# Mutating a minibinder against a bacterial DUF5615 domain-containing protein

Target sequence: MARLYADEMFPQKVSELLRTMGHDVLTVQEAGNANLGIPDDEVLAFAIADNRTVITLNRQDFIKLHRSSPKHLGIIVCTNDTDRFRMATRINEAINQEESLIGNLIRIVRPTS

Starting minibinder, 93 residues: GKRRRAKGALARADRFVRIFLKQDLPDPEASFEFILNAFLSRLGKILGERRVADLRREFDAFVRRIAGKGAKKSEYARFWRSLSRAARRLINQ

Here is the predicted structure of the unmutated complex.
């Protein structure tokens, strides 16, 4: 069970599926932070403040944030996958394989072909 | 304008700090530093880095004071009250 923070562009159906798998998912919309132009460092700052791991499709910017400081509570970067159940399943499996998400960058890549 | 955007940034930072103060985080010093660096960076982009320099210096001094010692939640809260008050005065200039 993980506490997750899904940024504005993260697929809502995947968030719902992760909740059915036992995760505590908070979306930017639900947190009252859904303003266009909120910088990624503030998205990460909120997640840290609320003891959450960020989950996002915005791979490049969050990889950069991780490289500048790994002192966060976890970042999961995903490629988009139209098979929402597969996407959620792969995220859940990756979370379950880690002893801790603290300071980790986890990359979820859609299966090829 | 600038004043509205700066007030927004301060309001967000205040909310983040209030949430932080209620949490039992694994590395509260690092977490607090991230939150405040994000705030000061945003404020600097809105108002200009020269205008926020004193706030940055106060923050850096606090970080140095607690380095290796840690801080109680009350110390984080007291510092934030002081810094946010100074930030509000700066924004209203």

The site on this DUF5615 domain-containing protein centers on a helix that presents acidic Asp41, Glu42 and Asp50 around a nonpolar patch of Leu44, Ala45, Phe46, Ile48 and Ala49. Nearby target loops add Ile38, Pro39, Asn51, Lys71, Leu73 and Ile102. The binder meets this surface with its first two helices and the loop between them.

All structures and binding outcomes here are predictions, with no experimental measurements behind them. Each design is made from, and compared with, the best one so far, called the baseline.

## S31D

S31D, in the binder's second helix, is predicted to bind far worse than the starting design. Ser31 only grazes target Ile48, and with aspartate the binder can no longer be placed reliably. A likely reason is the cost of holding a negative charge beside a nonpolar side chain on an already acidic helix.

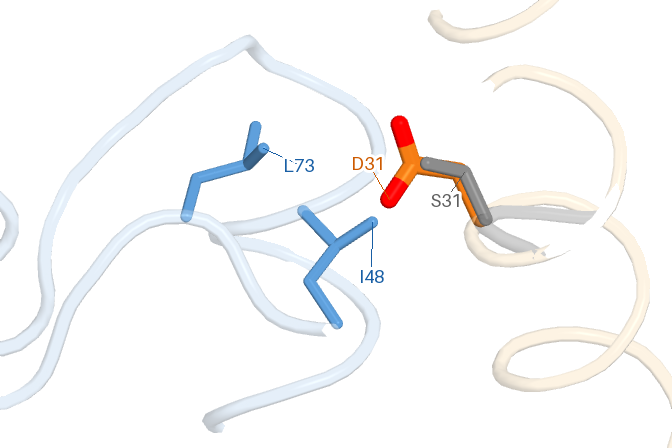
S31D overlaid on the earlier design's pose, with the old side chain in gray, the new one in orange, and target Ile48 and Leu73 in blue. Here and below, any dashes link polar atoms that lie close in one sampled model; the text follows the consensus of the predictions, so the two can differ.

## P26L and I35M

Together, P26L and I35M are predicted to destabilize the complex severely. In the baseline, Pro26 in the binder's loop rests against target Leu73 and Ile102, while Ile35 in its second helix covers target Ala49. Both replacements are hydrophobic, yet no dependable binding mode remains. Shape may matter more than hydrophobicity, though this design cannot separate the two mutations.

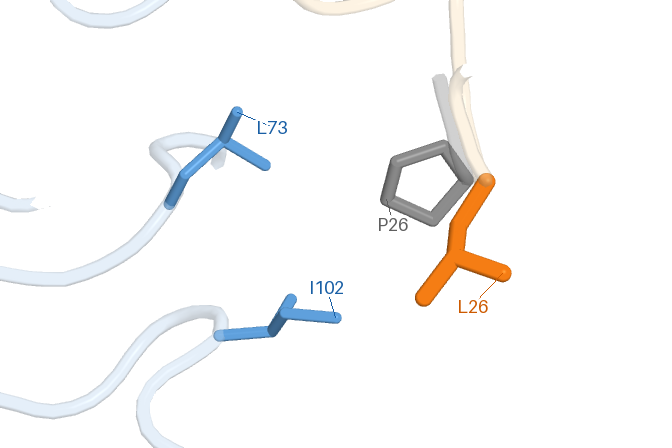
P26L laid onto the earlier design's pose, beside target Leu73 and Ile102.

## R12Y

The design carrying R12Y ranks far lower. Arg12, in the binder's first helix, forms a salt bridge with target Glu42. Tyrosine can donate a hydrogen bond but has no positive charge to pair with the carboxylate, which may be why the binder's placement becomes uncertain.

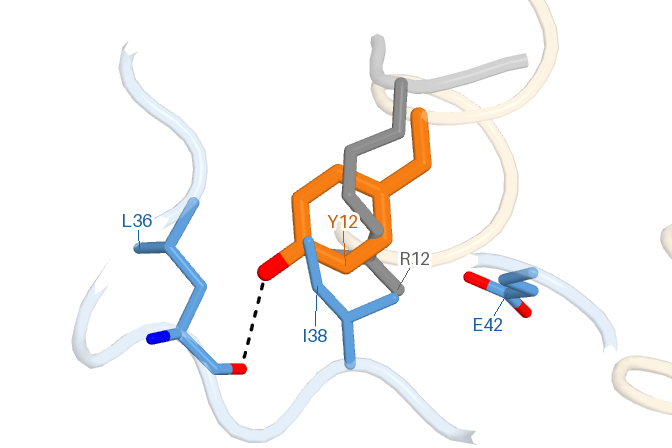
R12Y with target Leu36, Ile38 and Glu42.

## P26W and A38N

Combining P26W with A38N is predicted to be very harmful. Tryptophan replaces the compact proline lying against target Leu73 and Ile102, and asparagine enlarges a second-helix alanine that sits against target Asp41. No convincing complex emerges. Either mutation could crowd its neighbors, so neither can be singled out.

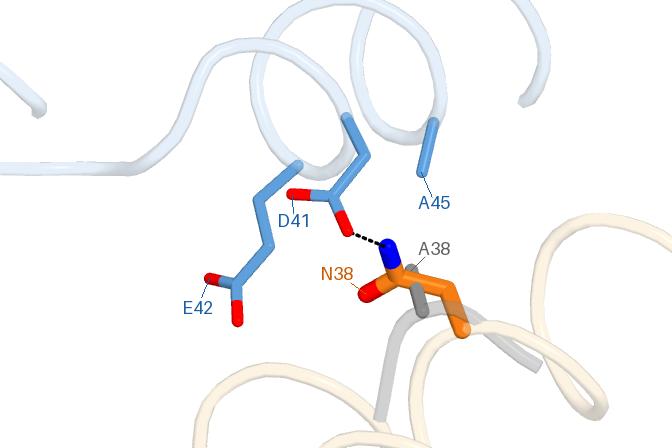
A38N with target Asp41, Glu42 and Ala45.

## I19T

With I19T in its first helix, the binder is predicted to bind better. Ile19 contacts target Phe46, Ala49 and Asp50; Thr19 keeps Ala49 and Asp50 but gives up Phe46. Threonine is branched like isoleucine but smaller and more polar, which plausibly suits the border between a nonpolar patch and a carboxylate. This design becomes the baseline.

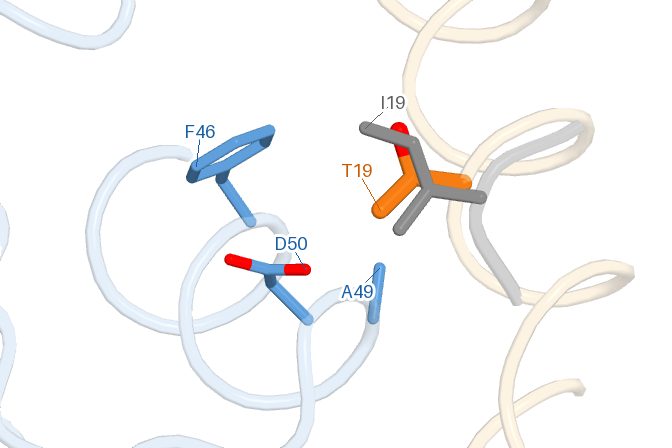
I19T with target Phe46, Ala49 and Asp50.

## Q23H and A30I

Adding Q23H and A30I gives a design that ranks far lower. Gln23, in the binder's loop, lies against target Asp50 and hydrogen-bonds to it, and Ala30, in the second helix, touches target Lys71. The mutant has no trustworthy docked arrangement. Histidine may miss the hydrogen bond, isoleucine may be too bulky, or both.

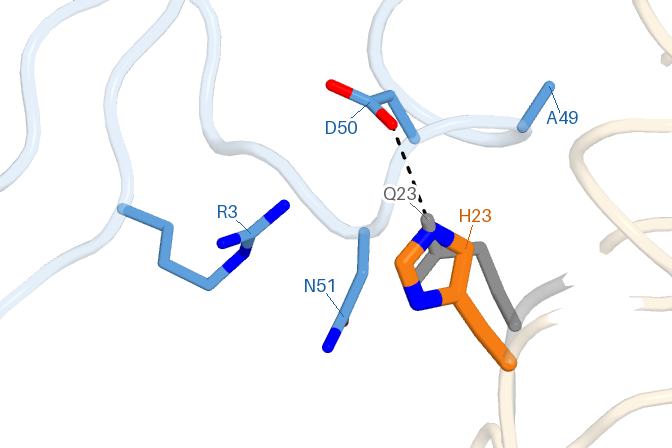
Q23H with target Arg3, Ala49, Asp50 and Asn51.

## F16Y

F16Y is predicted to stabilize the complex. Phe16, in the binder's first helix, lies across target Glu42, Ala45 and Phe46. Tyrosine preserves all that packing and adds a hydrogen bond to the backbone of Glu42. The gain probably comes from adding a polar interaction without sacrificing the ring's fit. F16Y joins I19T in the baseline.

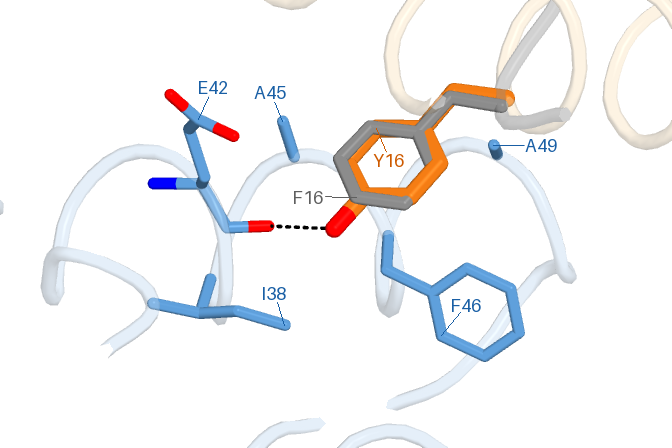
F16Y with target Ile38, Glu42, Ala45, Phe46 and Ala49.

## A9L

The first-helix mutation A9L is predicted to bind worse. Ala9 makes no consistent contact with the target, and leucine just brushes target Glu42. A larger nonpolar group presumably has little to gain beside a carboxylate, but so faint a contact does not really explain the loss. Ala9 stays.

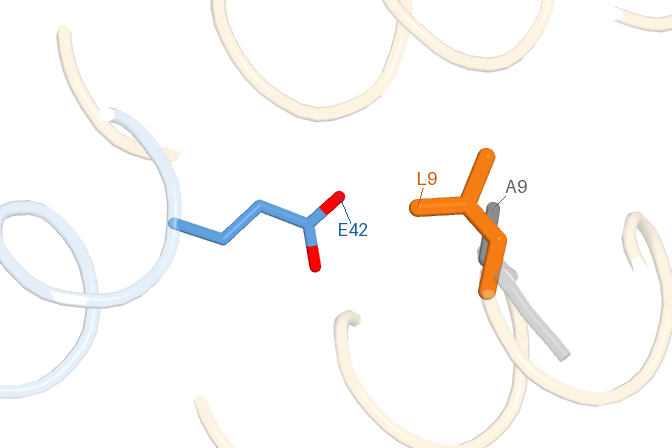
A9L with target Glu42.

## R12L

R12L is predicted to be strongly harmful. In the current baseline, binder Arg12 leans on target Ile38 as well as pairing with target Glu42. Leucine could in principle supply the nonpolar contact, yet the binder's position becomes unreliable. With tyrosine also faring badly here, the lost salt bridge is the likeliest common cause.

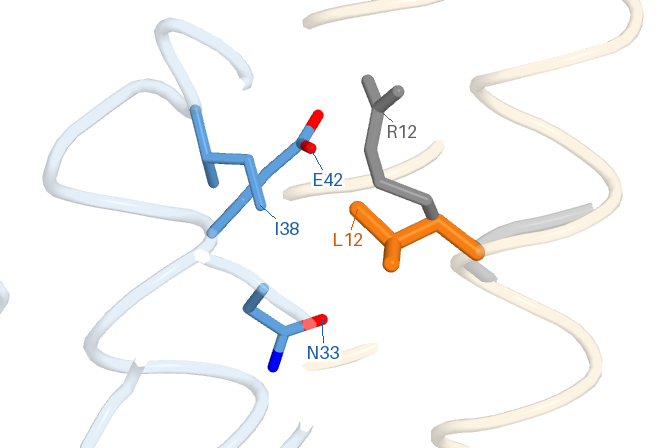
R12L with target Asn33, Ile38 and Glu42.

## L25M

With L25M, the design ranks far below the baseline. Leu25, in the binder's loop, sits against target Asn51, and the methionine version yields no well-defined complex. That contact alone does not explain so large an effect from a conservative swap. Leucine's branched shape might help organize the loop.

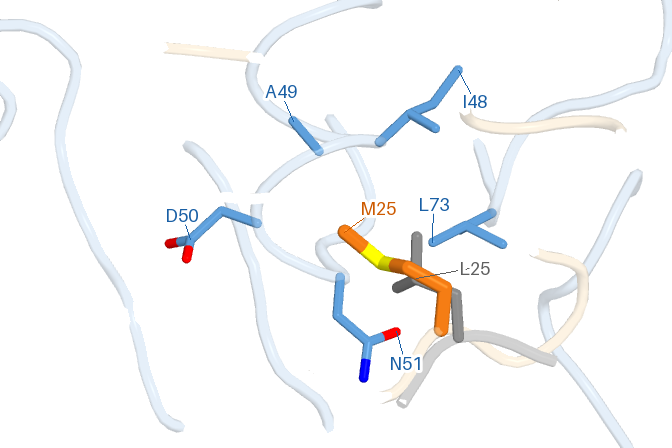
L25M superimposed on the earlier design's pose, with target Ile48, Ala49, Asp50, Asn51 and Leu73.

## R15F and R42S

The pair R15F and R42S is predicted to be helpful. In the binder's first helix, Arg15 hydrogen-bonds to target Asn33 and the backbone of target Ala31, whereas Phe15 settles against target Phe46. In the second helix, binder Arg42 by now only rests on target Pro39, its initial salt bridge with target Glu42 having lapsed. Ser42 hydrogen-bonds to that glutamate.

Neighboring contacts shift too. Binder Tyr16 now hydrogen-bonds to the side chain of target Glu42 instead of its backbone and leaves target Ala45. Binder Ile35 picks up Ala45, and binder Ala38 regains target Asp41. The benefit could come from aromatic packing, the rearranged hydrogen bonds, or both, and both mutations enter the baseline.

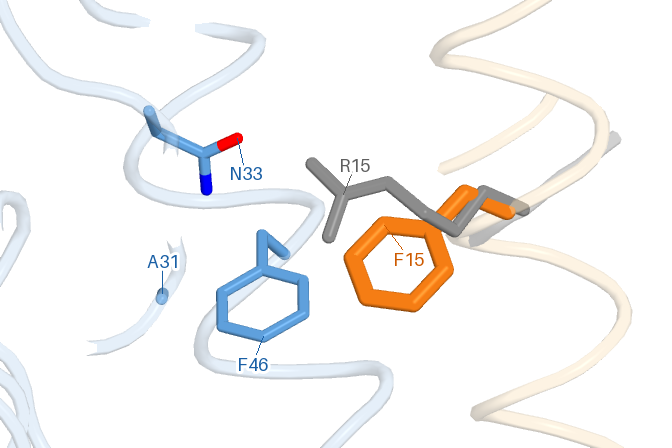
R15F with target Ala31, Asn33 and Phe46.

## T19I and A38K

A design with T19I and A38K is predicted to bind much worse. Binder Thr19 contacts target Ala49 and Asp50, and binder Ala38 fits against target Asp41 and Glu42; after the mutations, the binder has no clear placement. Lysine might seem suited to those acids, but there may be no room for it. Because T19I also undoes an earlier gain, the loss cannot be assigned to lysine alone.

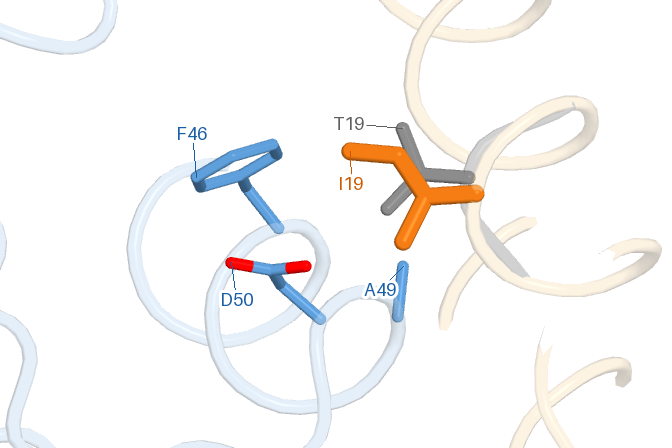
T19I laid onto the earlier design's pose, with target Phe46, Ala49 and Asp50.

## S42K

S42K is predicted to destabilize the complex greatly. It removes the binder hydroxyl that hydrogen-bonds to target Glu42, and no reliable arrangement remains in which to look for a salt bridge. Serine's short reach may suit this baseline better. Earlier designs accommodate arginine here, however, so length alone is an incomplete explanation.

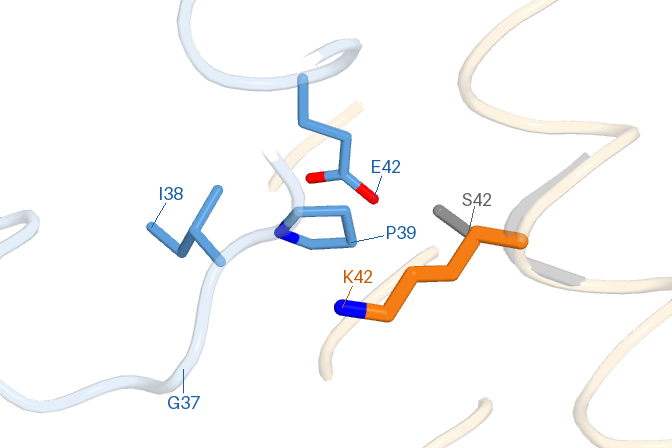
S42K overlaid on the earlier design's pose, with target Gly37, Ile38, Pro39 and Glu42.

## I35P

The I35P design ranks much lower. Binder Ile35 covers target Ala45 and Ala49 in the middle of the nonpolar patch, and with proline the binding mode is unresolved. Proline offers less surface and lacks the backbone NH needed for helical hydrogen bonding, so it probably disturbs both the packing and the second helix.

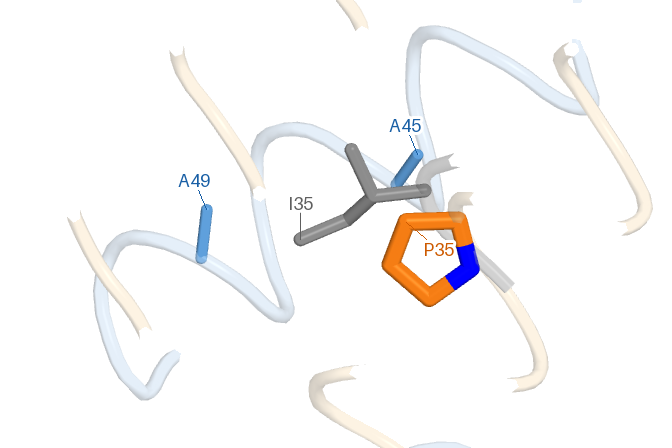
I35P with target Ala45 and Ala49.

## Q23F and S42Q

Introducing Q23F with S42Q is predicted to be highly harmful. Binder Gln23 and Ser42 hydrogen-bond to target Asp50 and Glu42, respectively. Phenylalanine cannot make such a bond, and glutamine carries its donor farther out than serine does. Either change could account for the poorly defined complex that results.

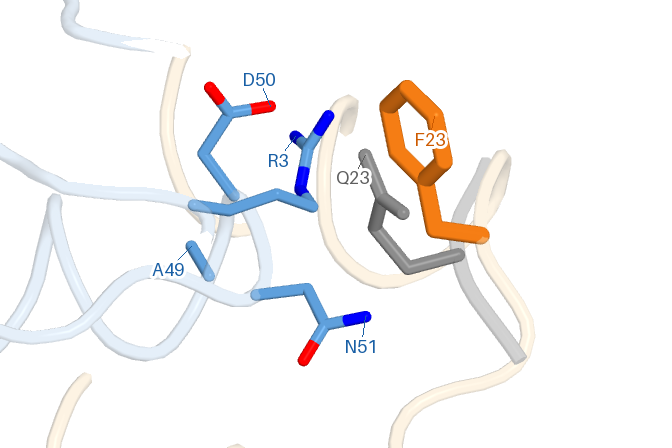
Q23F superimposed on the earlier design's pose, with target Arg3, Ala49, Asp50 and Asn51.

## P26L

On its own, P26L is predicted to bind far worse. Binder Pro26 nestles against target Leu73 and Ile102, while the leucine version cannot be positioned with any certainty. In this baseline, then, the loop mutation is damaging without I35M. Proline's ring likely provides both a compact contact and a backbone restraint that leucine lacks.

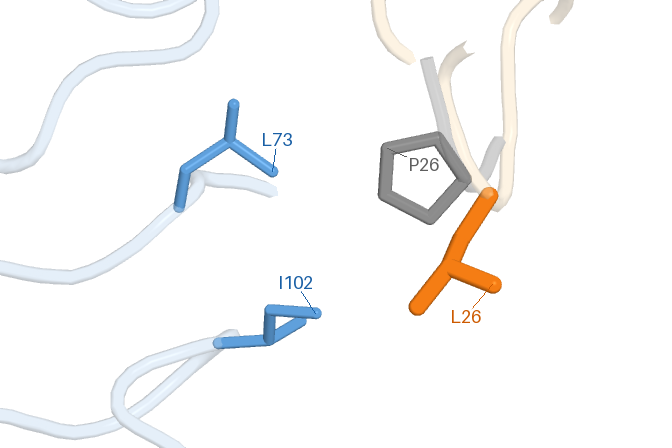
P26L with target Leu73 and Ile102.

## S31F

S31F ranks far lower than the baseline. Where binder Ser31 only skims target Ile48, phenylalanine presses against target Ile48, Lys71, His72 and Leu73. But the binder's loop gives way: Gln23 loses its hydrogen bond to target Asp50, and Pro26 leaves target Leu73 and Ile102. The ring appears to displace interactions worth more than those it adds, so a mutation has to be judged across the whole interface.

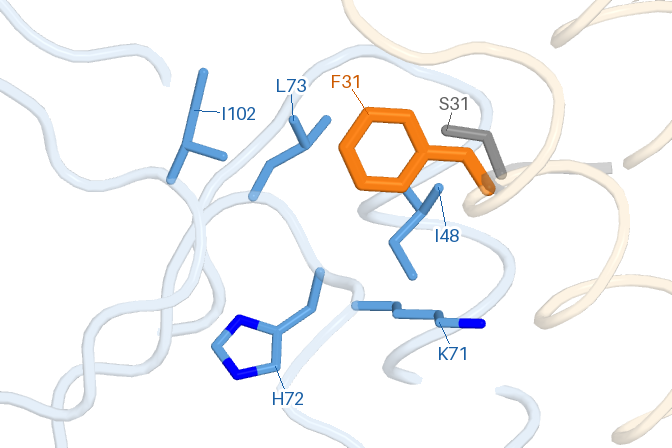
S31F with target Ile48, Lys71, His72, Leu73 and Ile102.

## Y16G

Y16G is predicted to destabilize the complex sharply. Binder Tyr16 hydrogen-bonds to target Glu42 and lies against both it and target Phe46, whereas glycine manages only a glancing contact with target Ala49. Binder Phe20 also loses Ala49, and binder Gln23 lets go of target Asp50. The ring therefore seems to help seat the first helix and the loop after it.

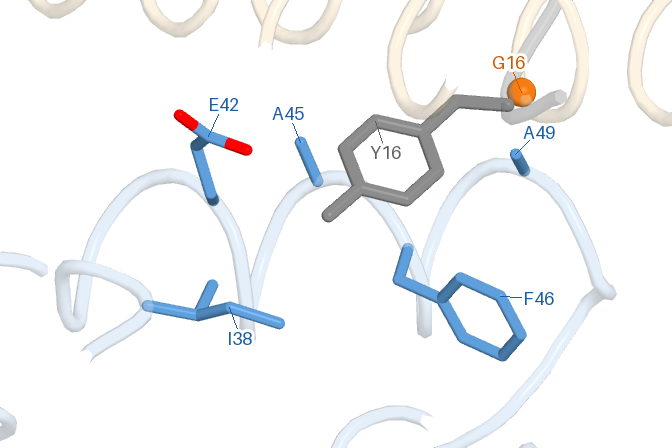
Y16G with target Ile38, Glu42, Ala45, Phe46 and Ala49.

## The final design

The best design carries R15F, F16Y, I19T and R42S. It is predicted to bind far better than the starting minibinder, and its interface is modelled with confidence.

Final sequence: GKRRRAKGALARADFYVRTFLKQDLPDPEASFEFILNAFLSSLGKILGERRVADLRREFDAFVRRIAGKGAKKSEYARFWRSLSRAARRLINQ

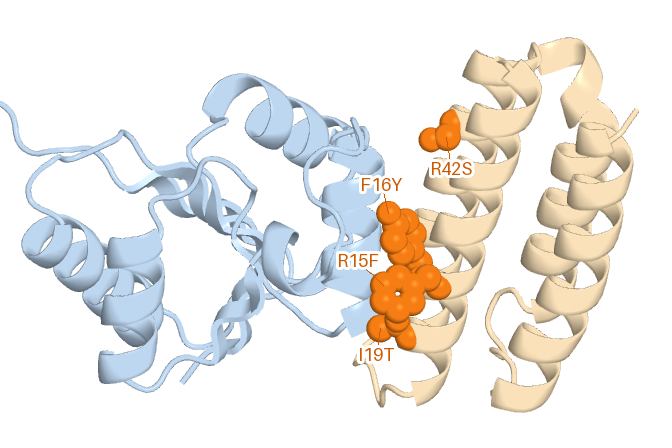
The whole final complex, with the target in pale blue, the binder in pale orange and the side chains that differ from the start as orange spheres.

## What this target wants from a binder

The predictions favor a binder that surrounds target Glu42 with complementary groups: a positive arginine at binder position 12, a tyrosine that both packs and hydrogen-bonds at 16, and a small hydroxyl at 42. Near target Asp50, they favor threonine over isoleucine at binder position 19 and retain a hydrogen-bonding glutamine at 23.

Between these acids, the favored design covers the nonpolar patch. Binder Phe15 meets target Phe46, while binder Phe20, Phe34 and Ile35 together cover target Leu44, Ala45, Ile48 and Ala49. The benefit of Phe15 is seen only alongside Ser42, and the roles of Phe20 and Phe34 rest on modelled contacts alone. The binder's loop fares best with Leu25 and Pro26 intact.

The predictions disfavor removing the charge at binder position 12 or the ring at 16, and placing aspartate or phenylalanine at 31, proline at 35, lysine at 42 or leucine at 9. Alanine looks safest at 30 and 38, although larger residues there appear only in paired mutations. Overall, they favor additions that preserve the loop's contacts and the polar interactions at both ends of the target helix.